**User:** The target is bacterial ferrous iron transport protein A. Where does this antibody Fv sit on it?

Target: MALHRFRRRSRAGSDRKCPPDKPNLTQAQIDRPVLITGIDSTDQEMIDFLFTLGCFAGETITLISILADNYIIHVKGARYSIDTDLAKAILI

Starting design: VH: EVQLVQSGAEVKKPGSSVKVSCKASGYTSDNTYYHWVRQAPGQGLEWIGEIVLRGGFTNYNQKFKDRATLTVDKSTSTAYMELSSLRSEDTAVYYCARIDYYYDEYSKTEIWGQGTLVTVSS VL: DIQMTQSPSSVSASVGDRVTITCKASQGIYEFLAWYQQKPGKSPKLLIYAGSIRQSGVPSRFSDSGSGTDFTLTISSLQPEDFATYFCQQHLEDPRTFGGGTKVEIK

Here is the predicted structure of the unmutated complex.
Amino acid sequence: MALHRFRRRSRAGSDRKCPPDKPNLTQAQIDRPVLITGIDSTDQEMIDFLFTLGCFAGETITLISILADNYIIHVKGARYSIDTDLAKAILI
Amino acid sequence: EVQLVQSGAEVKKPGSSVKVSCKASGYTSDNTYYHWVRQAPGQGLEWIGEIVLRGGFTNYNQKFKDRATLTVDKSTSTAYMELSSLRSEDTAVYYCARIDYYYDEYSKTEIWGQGTLVTVSS
Amino acid sequence: DIQMTQSPSSVSASVGDRVTITCKASQGIYEFLAWYQQKPGKSPKLLIYAGSIRQSGVPSRFSDSGSGTDFTLTISSLQPEDFATYFCQQHLEDPRTFGGGTKVEIK
Repeated sequence: MALHRFRRRSRAGSDRKCPPDKPNLTQAQIDRPVLITGIDSTDQEMIDFLFTLGCFAGETITLISILADNYIIHVKGARYSIDTDLAKAILI
Repeated sequence: EVQLVQSGAEVKKPGSSVKVSCKASGYTSDNTYYHWVRQAPGQGLEWIGEIVLRGGFTNYNQKFKDRATLTVDKSTSTAYMELSSLRSEDTAVYYCARIDYYYDEYSKTEIWGQGTLVTVSS
Repeated sequence: DIQMTQSPSSVSASVGDRVTITCKASQGIYEFLAWYQQKPGKSPKLLIYAGSIRQSGVPSRFSDSGSGTDFTLTISSLQPEDFATYFCQQHLEDPRTFGGGTKVEIK
């Protein structure tokens, strides 16, 4: 039954329950771990890359610093530098 | 509603391997992942690891990394946990738990299988 | 690994009582704590995660508080169906680790 598919829940039930666009990692407080709630991208290679770092829903991530357009993150015990487009894809 | 049905109880000898299956009914998505957790008789819960459905990426509790293997078969909607070099201390109920995140709804669901008793005895 | 210590190991209470279960982390975990309920012979059931997010279908009598290292689960008015063992779990980092459990017995 289509009602049991979780892939594509509509934002239509969302006028009152669907808040404004979710914050992303570029809005995170430095040095404060946050929960990743999803990856907002249609670029499959970007999604796969983020998953290889451990950036998937349910995982915690910490923004360590921002240097120009580079976001230094800590996730799954390691540090990485990602660009703004990648950081915007990580919903918090 | 998604349900998880795990394979039946097993009795194993020390040194052998066991492969527990966890079959999901219903839809799967790229945001789906599974945790595996065990519970020795009368004991608490111990995390074994996780597998992300997209790409099959795995993360293991270091305690199990050399002996545990997590896999998924998307065509049958089945997750597997294999544990090798079994010892009596591995006697436990093994659970799979499936997590789905829905960013359109800003929510998650978490469901657990019924558990699989694995008994390791000489 | 982050060690999670629960207390008490068991509690006996009457229907309608307020029950409080504590969980202490060996290091700061911010708000990244979950609470699970497990009834005898059944699999665990997630109640609350990320320090305040109650799962769908979990009664509002279940709440938690705390951050850092000290956390509590409160059942504001104990019901007969709340007889179970409760586990905390930290989900800040791997390996995810659980407390030893608190068995709630109804008198």

**Assistant:** The site spans target R32 to L35, a helix carrying D48 and F51, the stretch from F56 to T60, and K76. Binder residues are marked VH or VL, unmarked residues are the target's, and numbering is sequential along each chain. All structures and binding effects here are predicted by computation rather than measured.

**User:** What happens in the first trial, with VH R54→I, VH Y101→W, VH Y106→M and VL L92→W?

**Assistant:** By the model, binding becomes far less likely, with no reliable placement. Originally, VH R54 pairs with D48, VH Y101 touches A57 and G58, VH Y106 meets P19 and K22, and VL L92 contacts P33 and T60. Disturbing any of these could matter. The start remains the working design.

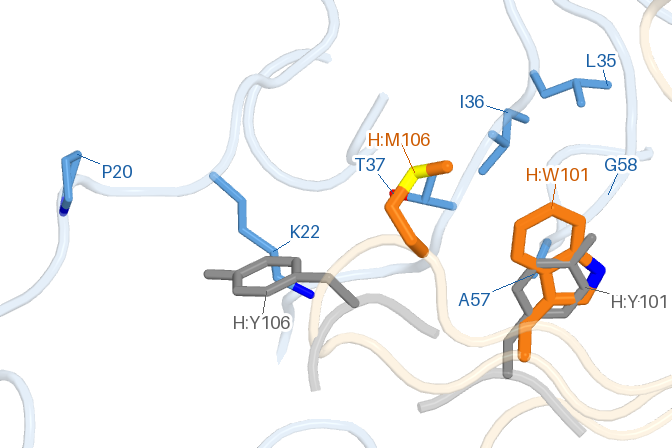
VH Y101→W and VH Y106→M near K22, A57 and G58, with old side chains gray, new ones orange and target residues blue. These views use one predicted model apiece and draw its polar contacts as dashes; some don't hold up in repeat predictions, and the text doesn't count them.

**User:** What about VH D30→T with VH F57→G?

**Assistant:** This variant is far less likely to bind, and its position is uncertain. VH D30 only grazes F51, whereas VH F57 rests on T52, so replacing that ring with flexible glycine is the likelier cause.

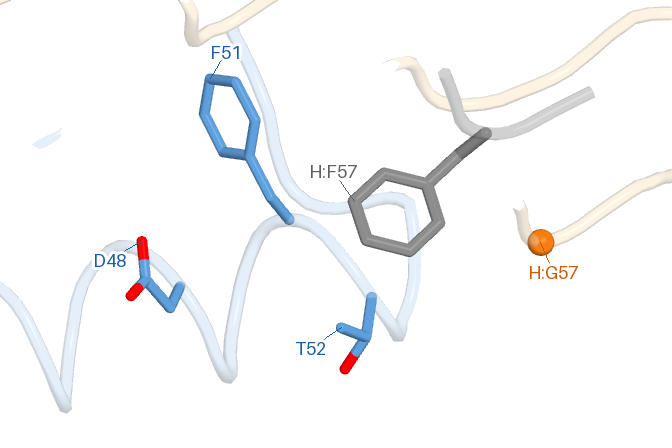
VH F57→G near D48, F51 and T52.

**User:** And VL F32→S alone?

**Assistant:** The model finds binding far less likely and gives no dependable pose. This CDR-L1 ring covers P33, V34, L35 and T60, a largely nonpolar patch that small, polar serine presumably cannot fill.

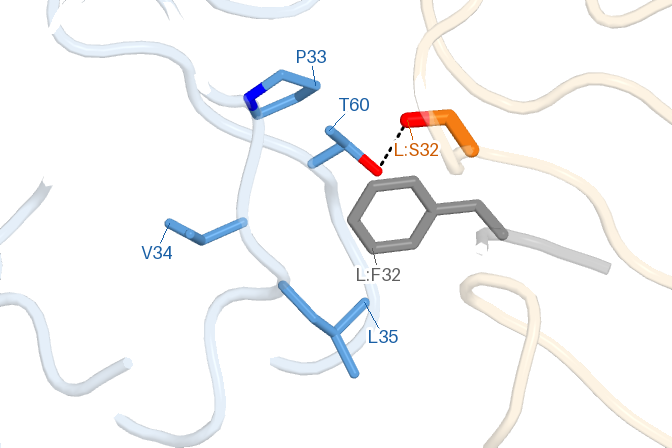
VL F32→S beside P33, V34, L35 and T60.

**User:** How do VH N59→W, VH Y102→L, VH Y106→D and VL Y30→Q fare?

**Assistant:** They lower the predicted chance of binding. VH W59 reaches G54 and F56 as well as K76, and VH D106 trades packing for a salt bridge with K22. But VL Q30 loses R32, VH L102 loses a faint touch on R9, and the binder shifts. No mutation can be singled out.

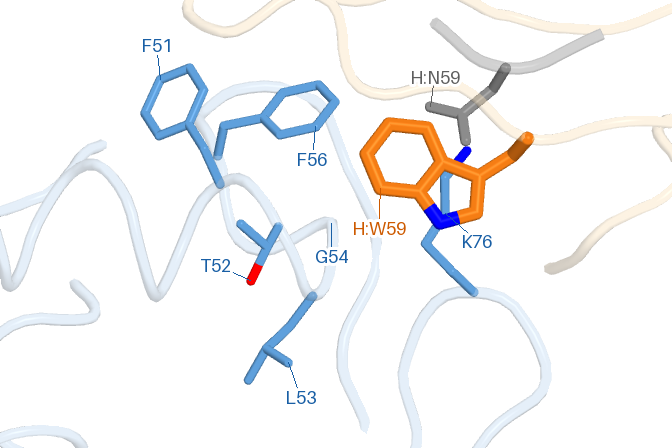
VH N59→W near G54, F56 and K76.

**User:** What does VH R54→A do?

**Assistant:** It makes binding less likely in the model. The CDR-H2 arginine hydrogen-bonds to Q44, lies against I47 and F51, and forms a salt bridge with D48. Alanine keeps none of this, the pose moves, and VH V52 leaves F51. Arginine's reach and charge probably anchor the loop to the helix.

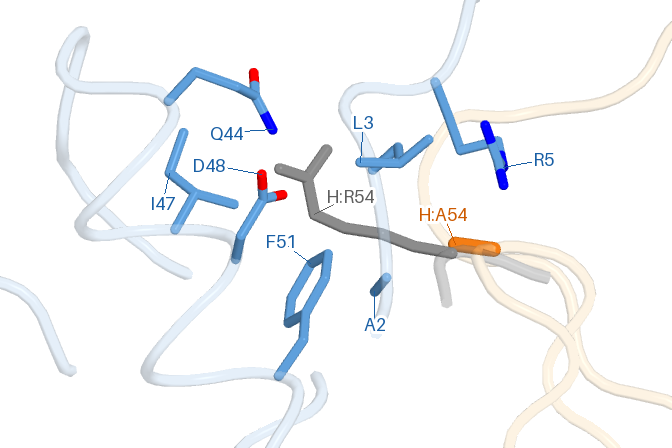
VH R54→A beside Q44, I47, D48 and F51.

**User:** And VH E50→W, VH Y101→W, VH Y102→V and VL E31→A?

**Assistant:** The result is less likely to bind. Two salt bridges disappear, VH E50 with K76 and VL E31 with R32. In the altered pose, VH W101 adds T37 and the VL H91 backbone bonds to T60, apparently too little to compensate.

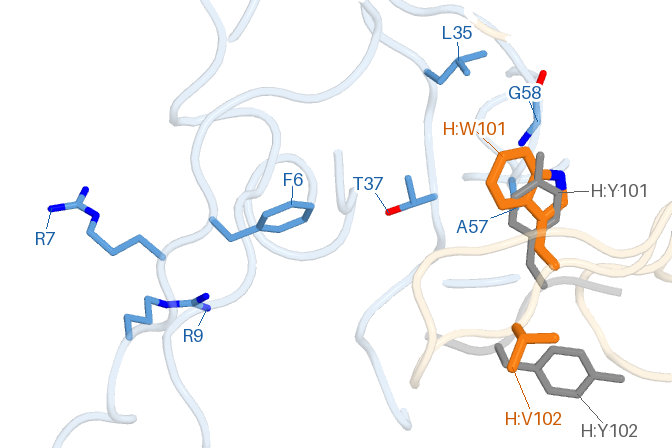
VH Y101→W and VH Y102→V near R9, T37, A57 and G58.

**User:** What comes of VH Y27→W, VH Y33→D, VH E50→V and VH Y106→E?

**Assistant:** Predicted binding is far less likely, without a trustworthy structure. The mutations remove VH Y33, which bonds to the A57 backbone, and the VH E50 charge facing K76. Both losses are plausible causes, while VH Y27 has no stable contact to lose.

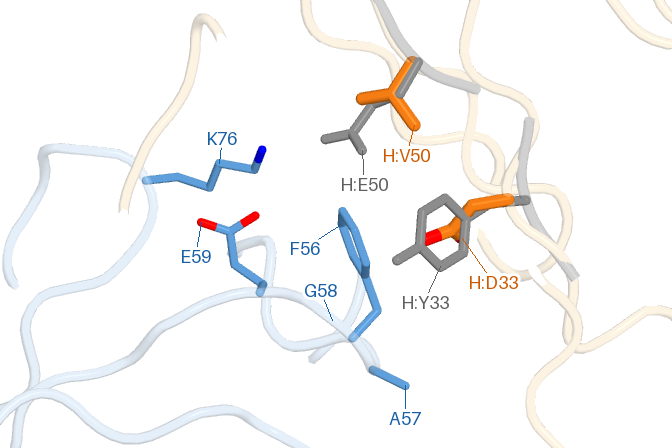
VH Y33→D and VH E50→V, overlaid on the working design's pose, near A57, E59 and K76.

**User:** How about VH Y101→V with VL E31→Q?

**Assistant:** The modelled chance of binding falls sharply, and no clear pose emerges. Valine may be too short to cover A57 and G58, and neutral glutamine cannot keep the salt bridge to R32.

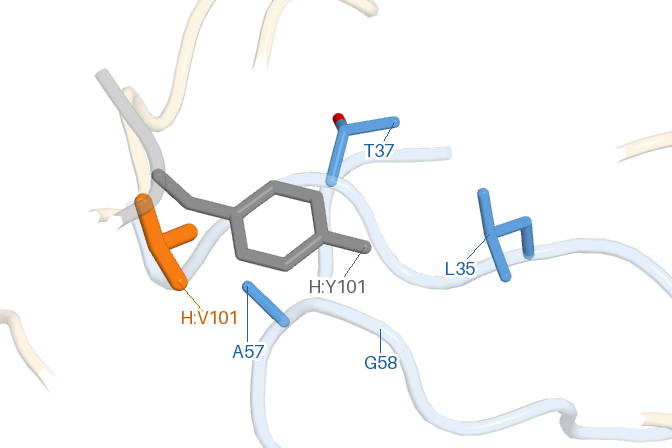
VH Y101→V, overlaid on the working design's pose, near A57 and G58.

**User:** And VH Y33→R, VH Y101→F, VH E105→D and VL E31→N?

**Assistant:** This combination is less likely to bind. The binder shifts, with VH F101 still on A57 and G58. VH R33 gains a salt bridge to E59 but sits near positive K76, while the shorter VH D105 and VL N31 lose the bridges to R9 and R32. The exchange of charges seems unfavorable overall.

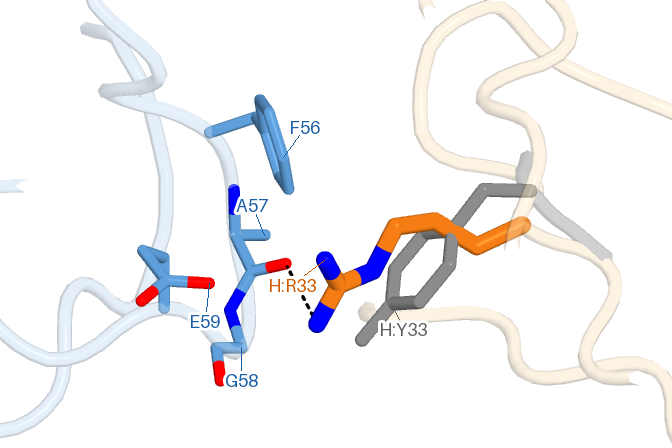
VH Y33→R beside F56, A57, G58 and E59.

**User:** What about VH Y106→R with VL L92→I?

**Assistant:** Binding is about as likely as before, by the model. Although the pose moves, VL I92 keeps P33 and the backbone hydrogen bond to T60. VH R106 merely brushes the target, suggesting the tyrosine's packing is dispensable. Neither mutation is kept.

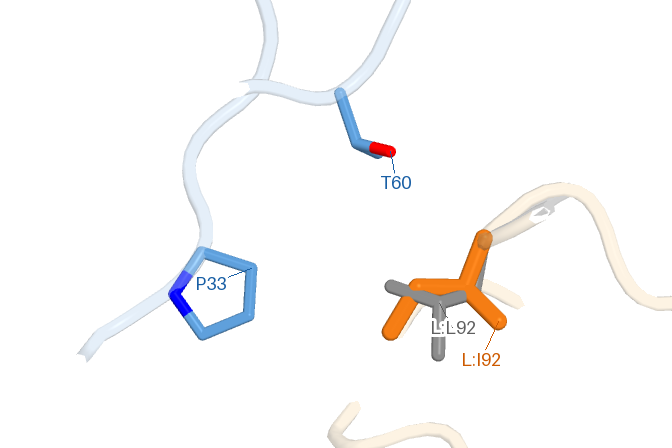
VL L92→I beside P33 and T60.

**User:** And VH D30→S with VL Y30→R?

**Assistant:** That pair is far less likely to bind, and the model cannot place it reliably. VL Y30 lies against R32 and P33, so arginine there may be repelled by R32, though the VH mutation could contribute.

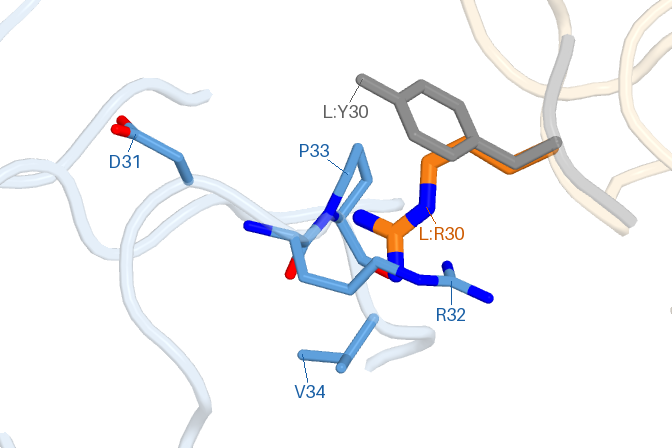
VL Y30→R, overlaid on the working design's pose, near R32 and P33.

**User:** What follows from VH Y106→L with VL F32→G?

**Assistant:** The predicted likelihood of binding drops steeply, leaving no settled pose. As with serine, losing the VL F32 ring over P33 to L35 is probably enough to explain it.

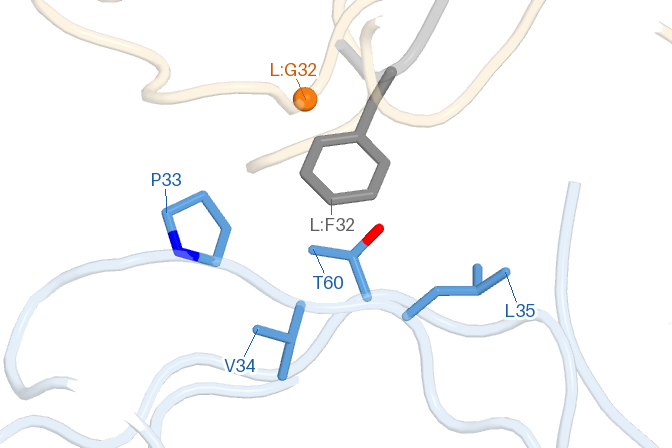
VL F32→G near P33, V34, L35 and T60.

**User:** How do VL Y30→F and VL L92→F do?

**Assistant:** The model rates them less likely to bind. VL F92 keeps leucine's contacts, but VL F30 loses R32. The binder moves, gaining CDR-H3 contacts while VH N59 leaves K76. Either the missing hydroxyl or the added bulk could be responsible.

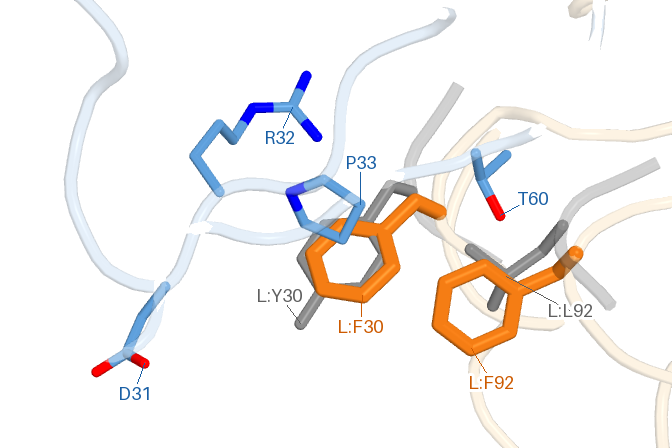
VL L92→F and VL Y30→F near R32, P33 and T60.

**User:** And VH V52→I with VH N59→W?

**Assistant:** This design is more likely to bind, by the model, and becomes the working design. VH I52 stays on F51 and F56, VH W59 extends from K76 across G54 and F56, and VL D94 adds packing against K76. Fuller coverage of this hydrophobic patch probably helps, though the tryptophan's earlier trial shows that it guarantees nothing.

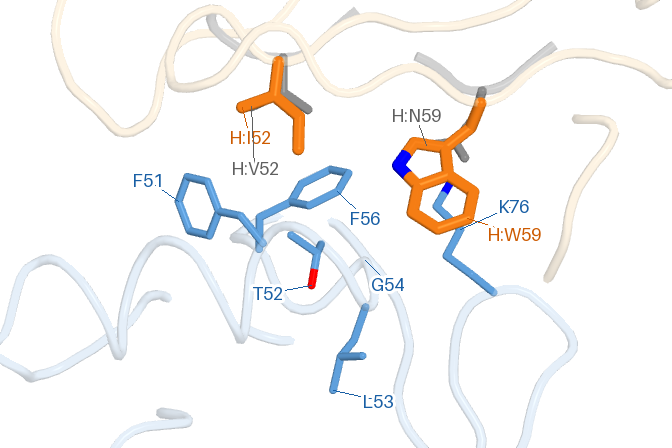
VH N59→W and VH V52→I near F51, G54, F56 and K76.

**User:** What does VH Y103→S do on that background?

**Assistant:** It raises the predicted chance of binding and is carried forward. The CDR-H3 tyrosine touches G38 in the working design, while serine makes no lasting contact, so the contacts do not explain the gain.

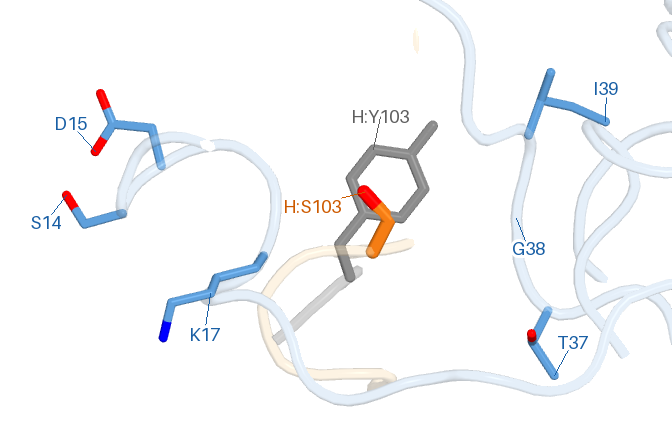
VH Y103→S near T37, G38 and I39.

**User:** What about VH Y101→F, VH E105→T, VL S52→I and VL E93→D?

**Assistant:** Binding is more likely in the model, so all four join the working design. VH F101 adds T37, and VL I52 finds a nonpolar partner in L35. Unlike the unengaged glutamate, VL D93 hydrogen-bonds to H74 and the G77 backbone. VH T105 stays out of contact.

Elsewhere, VH S103 and VL Y30 bond to the backbones of T37 and D31, and the hydrogen bond to T60 passes from VL L92 to VL H91. The credit cannot be divided among the mutations.

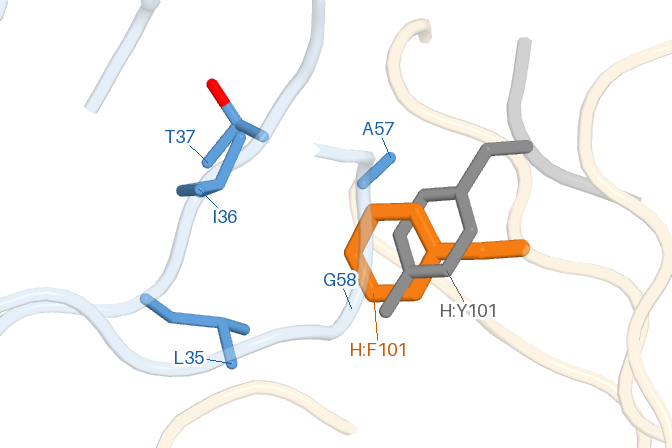
VH Y101→F beside T37, A57 and G58.

**User:** And VL R54→L?

**Assistant:** The predicted chance of binding is essentially unchanged, and the mutation is not kept. This CDR-L2 arginine has no regular partner and leucine only skims F6, so the position looks peripheral.

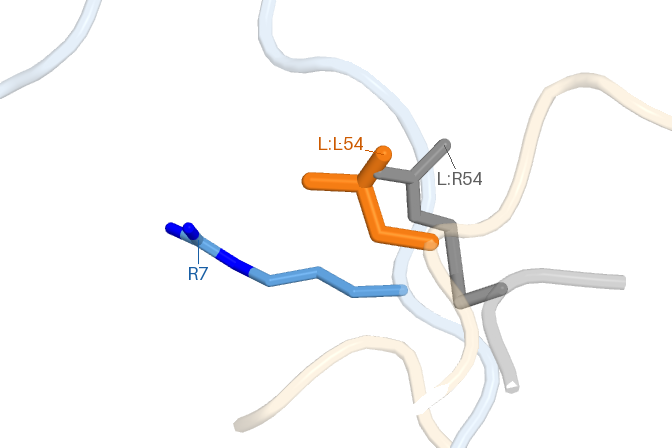
VL R54→L near R7.

**User:** Which design is best overall?

**Assistant:** It is the working design carrying VH V52→I, VH N59→W, VH Y101→F, VH Y103→S, VH E105→T, VL S52→I and VL E93→D. By the model, it is far more likely to bind than the start, with a confidently predicted interface.

Final design: VH: EVQLVQSGAEVKKPGSSVKVSCKASGYTSDNTYYHWVRQAPGQGLEWIGEIILRGGFTWYNQKFKDRATLTVDKSTSTAYMELSSLRSEDTAVYYCARIDFYSDTYSKTEIWGQGTLVTVSS VL: DIQMTQSPSSVSASVGDRVTITCKASQGIYEFLAWYQQKPGKSPKLLIYAGIIRQSGVPSRFSDSGSGTDFTLTISSLQPEDFATYFCQQHLDDPRTFGGGTKVEIK

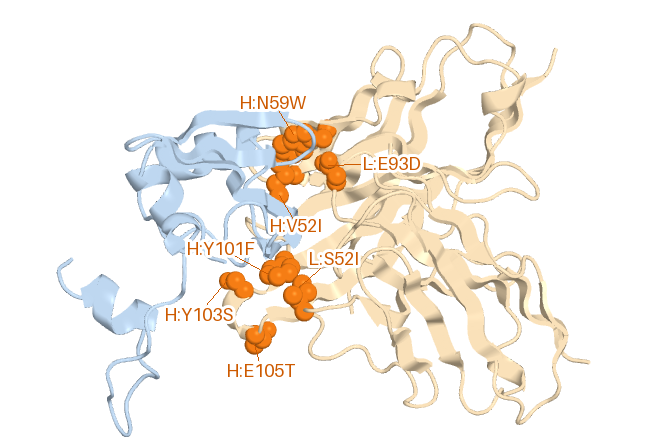
The final complex, with the target pale blue, the binder pale orange and mutated side chains as orange spheres.

**User:** What does this target want from a binder?

**Assistant:** The predictions favor hydrophobic coverage of two patches. Around P33 to L35, that means aromatic VL F32 and VL Y30, with aliphatic VL I52 and leucine or isoleucine at VL 92. Around F51 and F56, it means bulky VH I52, VH F57 and VH W59. Between them, they favor a ring at VH 101 and a small serine at VH 103.

Polar partners complete the modelled interface: VH R54 for D48, VL E31 for R32, VH E50 and VL D94 for K76, VL R96 for E59, and VL D93 for H74. Single mutations argue most clearly against shrinking VL F32 or VH R54. Combined trials also caution against stripping the VH F57 ring, neutralizing VL E31 or VH E50, and putting a positive charge beside R32.